# Mutating a nanobody against head decoration protein D

The target is a bacteriophage lambda-type head decoration protein D from Psychrobacter, possibly a single domain of it. The site considered here consists mostly of loops, with a few strand residues.

Target sequence: MLNTPYRDGISLPLMIAAITTITEGELVAVNSTGEAVPATDADAKYLMGRSETTASPEAPASNNTIVITRNRQFLLSNDATNPVTAADIGTTVVLTAKNTVGKFTDGDPAALGVGTLMGVDYSGKAWVEIGGAPVGILGA

Starting nanobody: EVQLVESGGGLVQPGRSLTLSCAASGFTIGRYYTGWYRQAPGKQRELVAAIFLEDIDYADSVKGRFTISRDNAKNSIYLQMNSLRPEDTALYYCAARKNEYYPPYWGQGTQVTVSS

Here is the predicted structure of the unmutated complex.
């Protein structure tokens, strides 16, 4: 057997990009150099998970990392204009605002995928599974 | 090379309408914090309308008269200006920024003049 170490992949430390702030509980993406940015950042390439910590560009150098959680279902806000419904369970949902998801509009080159819709709760919020292969820009 | 190119400005009578367009190249406008700003002679540049993902914001002075929109397929934003007034006379700029910590990219501006 080859000696190949493993980890569970639920908690992931990431270096934050220069000139960005990530707040605890915010959805986090990576940019083209693998640094963490808020999912709302224009440089967001792949959606990774939820931040468990807060980091900012003004923090000490030792605080330029965050810890994210992935391979979980997260309860996110549902877009008021283009909401997901139970009929959308199993589809990829897209970011429409901070921690907010909605239906993917076919052909939208700016649509950042978040994860798979797994349910809509009693208040209309969306359970979204974020894990496995990261989701990126869907209209690309 | 990031570019923003405004168009659609001109001279109009009070009460008329204009549509401004801003075409972006070198980046995907729908992922940026984008909007319209204006600067009248002798005044500071002010926000007119902004759009970010699905969130839209307007200056109080233009609410109900101006509408910002975005067409991600054309990589463009628009400003529909209705019920124009002489005080809307200004050089109108398109701007886009990655986030609040990055300086915005600016277009060259398009002049809107509202007079009798």
């Amino acid at each position: 057997m080859l000696n190949t170490p493993y980890r569970d992949g639920i908690s992931l430390p990431l270096m934050i990009a220069a000139i960005t702030t990530i707040t605890e509980g915010e959805l986090v993406a990576v940019n083209s150099t693998g640094e963490a940015v808020p999912a709302t950042d224009a440089d967001a390439k792949y959606l990774m998970g939820r931040s468990e910590t807060t980091a900012s560009p003004e923090a000490p150098a030792s605080n330029n990392t965050i810890v994210i959680t992935r391979n979980r279902q997260f309860l996110l806000s549902n877009d008021a204009t283009n909401p997901v419904t139970a009929a959308d369970i199993g589809t990829t949902v897209v970011l429409t605002a901070k921690n907010t998801v909605g239906k993917f509009t076919d052909g939208d080159p700016a649509a950042l995928g978040v994860g798979t819709l797994m349910g809509v709760d009693y208040s209309g919020k969306a359970w979204v599974e974020i894990g496995g292969a990261p989701v990126g820009i869907l209209g690309a | 090379e990031v570019q923003l190119v405004e168009s659609g400005g001109g001279l109009v009578q009070p009460g008329r309408s204009l549509t401004l367009s801003c075409a972006a190249s070198g980046f995907t406008i729908g992922r940026y914090y984008t909007g319209w700003y204006r600067q009248a002679p002798g005044k500071q540049r002010e926000l007119v309308a902004a759009i970010f993902l699905e969130d839209i914001d307007y200056a109080d002075s233009v609410k109900g008269r101006f509408t910002i929109s975005r067409d991600n397929a054309k990589n463009s934003i628009y400003l529909q200006m209705n019920s124009l007034r002489p005080e809307d006379t200004a050089l109108y700029y398109c701007a886009a920024r990655k986030n609040e910590y990055y300086p915005p990219y600016w277009g060259q501006g398009t002049q809107v003049t509202v007079s009798s």

Residues are numbered sequentially along each chain, not by an antibody scheme. The structures and binding effects described, however plausible, are computed rather than measured. Each mutant is made from and compared with the template, the best design so far. The starting design has no reliably modelled binding pose.

## F52H

Is F52H an upgrade?

Prediction: Yes, an upgrade, and it becomes the template. The nanobody now adopts a defined pose, with His52 in CDR2 resting against target Thr40 and hydrogen-bonding to its backbone. Histidine keeps a flat ring but adds polar nitrogens that phenylalanine lacks, which may help locate the loop.

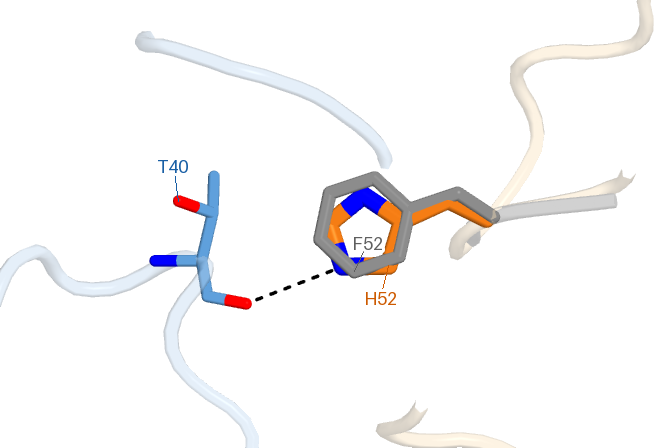
F52H beside target Thr40, with the old side chain gray, the new one orange and the target's residues blue. Throughout, dashed lines are the polar contacts of just the one model drawn; the text counts only contacts that most of the models share.

## N99F

Does N99F make the nanobody a weaker binder?

Prediction: Yes, far weaker. Asn99 in CDR3 hydrogen-bonds to target Asp41 and the backbone of target Ile19. A bulky phenyl ring cannot replace these polar links, which may be why the mutant has no dependable pose.

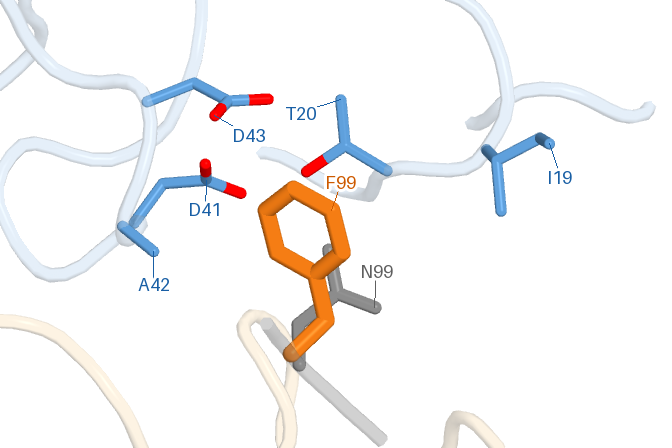
N99F laid onto the template's pose, near target Ile19, Thr20 and Asp41.

## L53I

Any binding penalty from L53I?

Prediction: Yes, a large one. Leu53 in CDR2 nestles against target Thr40, Leu95 and Thr96, whereas the mutant cannot be placed reliably. Isoleucine is similarly hydrophobic but branches nearer the backbone, so shape probably matters here.

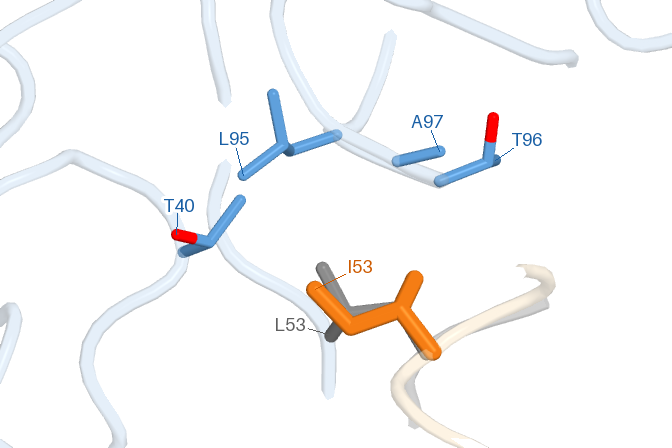
L53I with target Thr40, Leu95, Thr96 and Ala97.

## N99H

Claim: the N99H mutant binds better than the template. Agree or disagree?

Prediction: Disagree; it binds far worse. No convincing pose remains. Histidine can form hydrogen bonds, but its larger ring may not meet target Ile19 and Asp41 with the geometry of asparagine's amide.

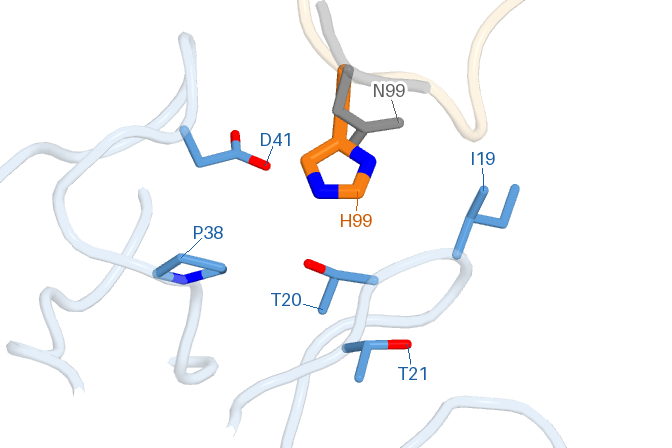
N99H laid onto the template's pose, near target Ile19, Pro38 and Asp41.

## N99V

How does N99V affect binding?

Prediction: Greatly impaired binding. Valine is compact, yet the defined pose disappears again, so excess bulk is unlikely to be the whole explanation. Its branched, nonpolar side chain offers no hydrogen bond to target Ile19 or Asp41.

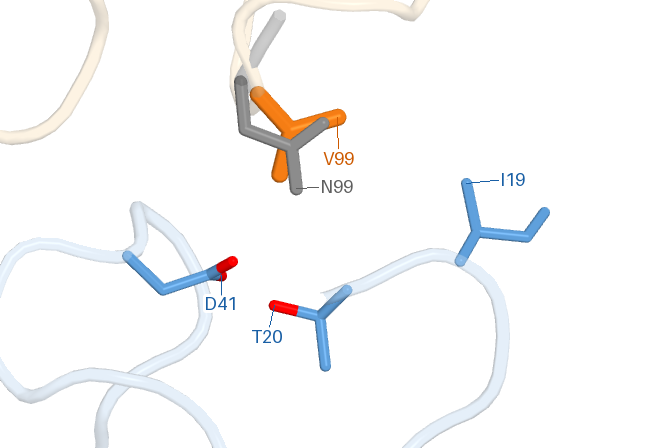
N99V laid onto the template's pose, near target Ile19, Thr20 and Asp41.

## K98F

Is K98F an upgrade?

Prediction: No, a steep downgrade. Binder Lys98 in CDR3 lies along target Ala42 and Asp43 and forms a salt bridge with the latter. With phenylalanine the pose becomes uncertain, plausibly because a neutral ring cannot pair with the carboxylate.

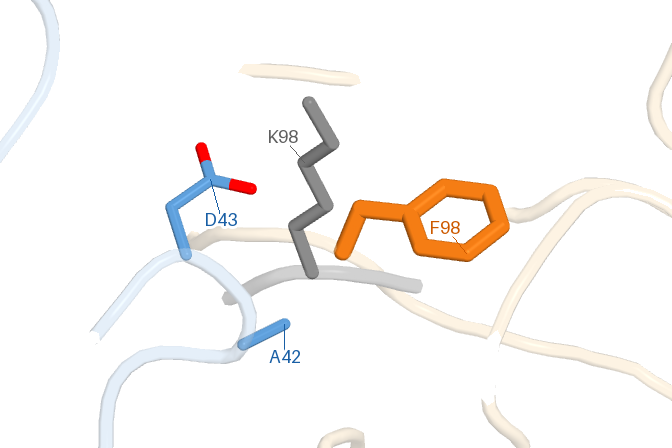
K98F laid onto the template's pose, near target Ala42 and Asp43.

## Y102S

Does Y102S make the nanobody a weaker binder?

Prediction: No, a stronger one, and Y102S joins F52H in the template. Tyr102 in CDR3 leans on target Ile19, which serine only grazes. Elsewhere, binder Lys98 gains a backbone-to-backbone hydrogen bond with target Ala42, while binder Tyr101 loses its hydrogen bond to target Thr21. The smaller residue may let CDR3 settle more favorably.

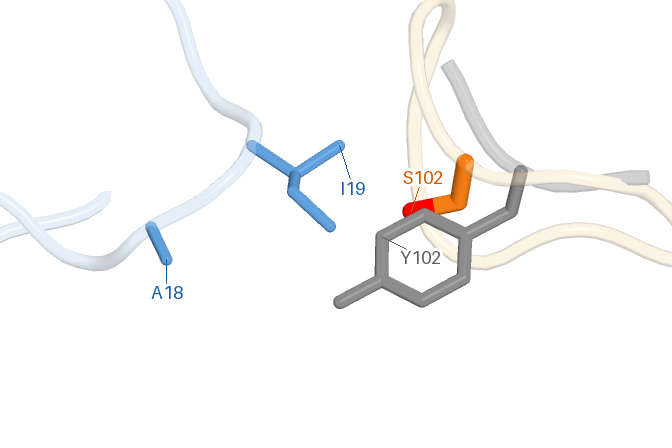
Y102S with target Ala18 and Ile19.

## N99Q

Any binding penalty from N99Q?

Prediction: Yes, a penalty. Glutamine touches target Asp41 and keeps a hydrogen bond to it, but the bond to target Ile19 goes, as does binder Tyr101's packing against target Thr21. An amide seems better tolerated than the other replacements, though the extra methylene probably spoils the fit.

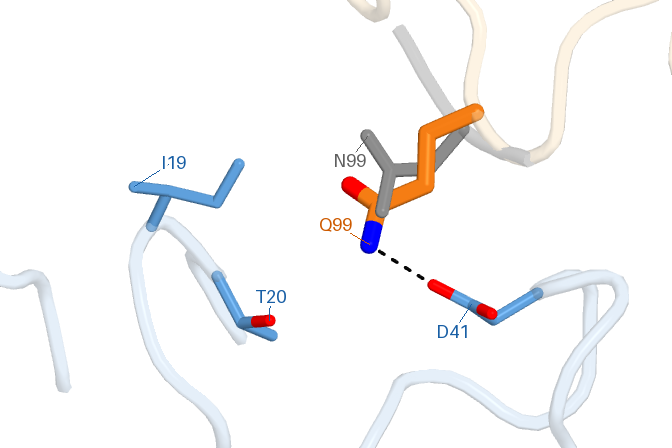
N99Q with target Ile19, Thr20 and Asp41.

## L53Q

Claim: the L53Q mutant binds better than the template. Agree or disagree?

Prediction: Disagree; it binds far worse. Leucine's contacts with target Thr40, Leu95 and Thr96 give way to an unresolved pose. Burying a polar amide against this partly hydrophobic patch is probably costly.

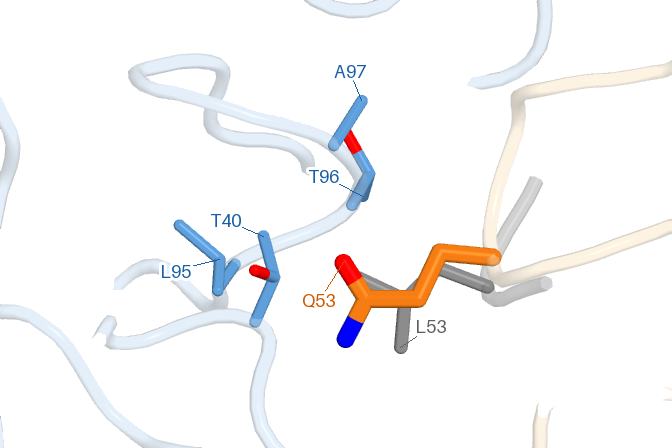
L53Q with target Thr40, Leu95, Thr96 and Ala97.

## R31Y

How does R31Y affect binding?

Prediction: Severely impaired binding. Arg31 in CDR1 hydrogen-bonds to the backbones of target Ala39 and Asp41 and lies against Ala42, Ala110 and Leu112. The mutant finds no reliable pose, perhaps because tyrosine lacks arginine's flexible reach and multiple hydrogen-bond donors.

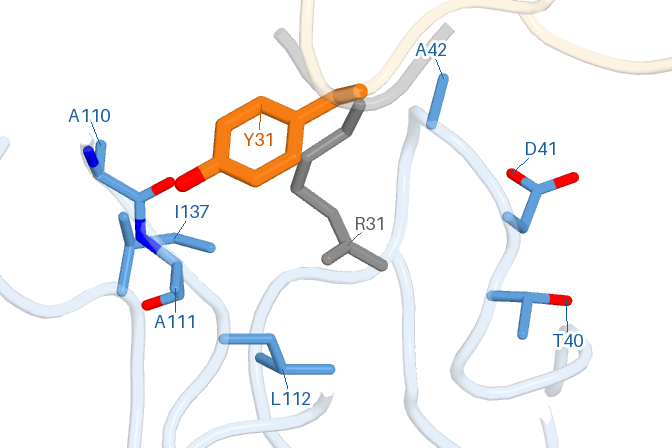
R31Y with target Asp41, Ala42, Ala110 and Leu112.

## L53I on F52H/Y102S

Is L53I an upgrade now that the template carries Y102S?

Prediction: No, a downgrade. This time isoleucine touches the same target residues as leucine, Thr40, Leu95 and Thr96, but binder Asn99 loses its hydrogen bond to target Ile19. The altered branching may shift how the whole nanobody sits.

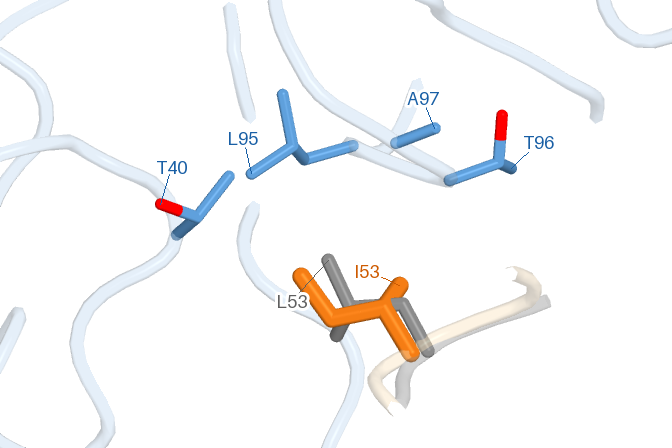
L53I with target Thr40, Leu95, Thr96 and Ala97.

## Y101A

Does Y101A make the nanobody a weaker binder?

Prediction: No, binding is about unchanged, and the template stays. Tyr101 in CDR3 covers target Ile19, Thr20 and Thr21, whereas alanine merely brushes Ile19. Binder Asn99 also loses its bond to Ile19. The contacts do not explain this tolerance, which cautions against blaming that bond alone for earlier setbacks.

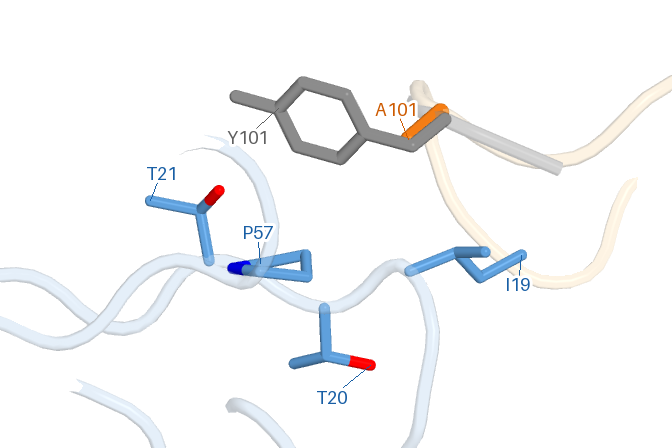
Y101A with target Ile19, Thr20, Thr21 and Pro57.

## E54R

Any binding penalty from E54R?

Prediction: None; it's a bonus, and E54R enters the template. Glu54 in CDR2 sits against target Thr96, their backbones hydrogen-bonded. Arginine keeps both contacts and adds a salt bridge to target Asp79 and a hydrogen bond to the backbone of target Lys103. A long, positive side chain likely suits these acceptors better than a negative one.

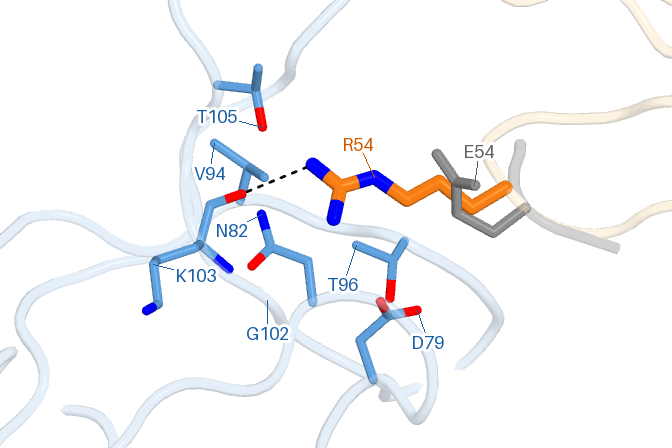
E54R with target Asp79, Thr96 and Lys103.

## Y33M

Claim: the Y33M mutant binds better than the template. Agree or disagree?

Prediction: Disagree; it's about equal and is not kept. Tyr33 in CDR1 only skims target Thr40, and methionine makes no lasting contact, although binder Leu53 regains packing against Thr40. Position 33 appears peripheral.

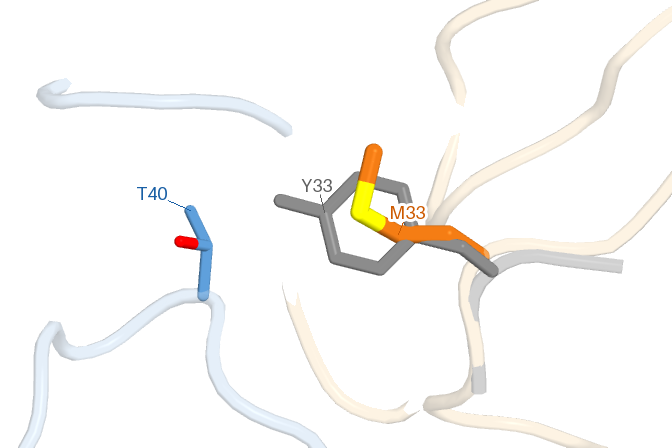
Y33M beside target Thr40.

## Y101D

How does Y101D affect binding?

Prediction: Essentially unchanged binding, so Tyr101 stays. Aspartate trades packing against target Thr20 and Thr21 for hydrogen bonds to Thr21's backbone and side chain. Binder Glu100 also gains a salt bridge with the target's Lys98. Lost packing and the cost of stripping water from charges may offset these gains.

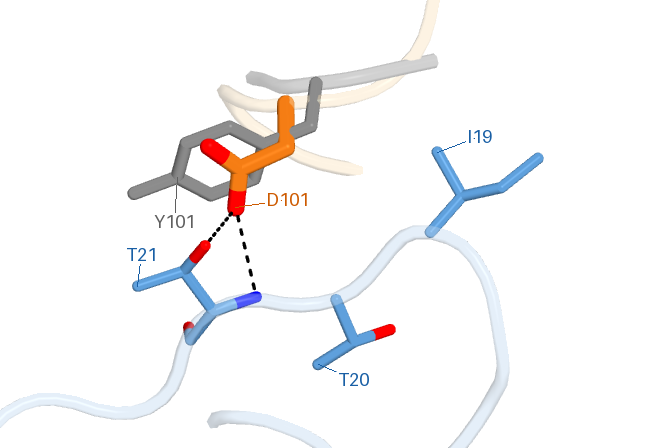
Y101D with target Ile19, Thr20 and Thr21.

## F52H/E54R/Y102S

The best design carries F52H/E54R/Y102S. It is predicted to bind far better than the start, with moderate confidence in the modelled interface.

Final sequence: EVQLVESGGGLVQPGRSLTLSCAASGFTIGRYYTGWYRQAPGKQRELVAAIHLRDIDYADSVKGRFTISRDNAKNSIYLQMNSLRPEDTALYYCAARKNEYSPPYWGQGTQVTVSS

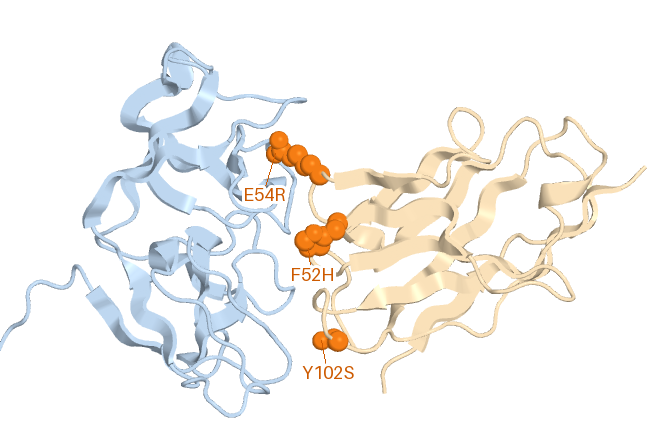
The final complex, target pale blue and binder pale orange, with the F52H/E54R/Y102S side chains as orange spheres.

## What does this target want from a binder?

The predictions favor precise polar contacts with the target loop from Ala39 to Asp43. On the binder, Arg31 and His52 bond to its backbone, positive Lys98 pairs with target Asp43, and the short amide of Asn99 links target Asp41 and Ile19. By the target strand carrying Leu95 and Thr96, they favor leucine at binder position 53 and, at 54, an arginine that reaches target Asp79.

Small serine is preferred to tyrosine at binder position 102, while 33 and 101 tolerate the replacements tried without predicted gain. The modelling argues against aromatic rings at 31 and 98, beta-branched or polar side chains at 53, and replacing Asn99, even with glutamine.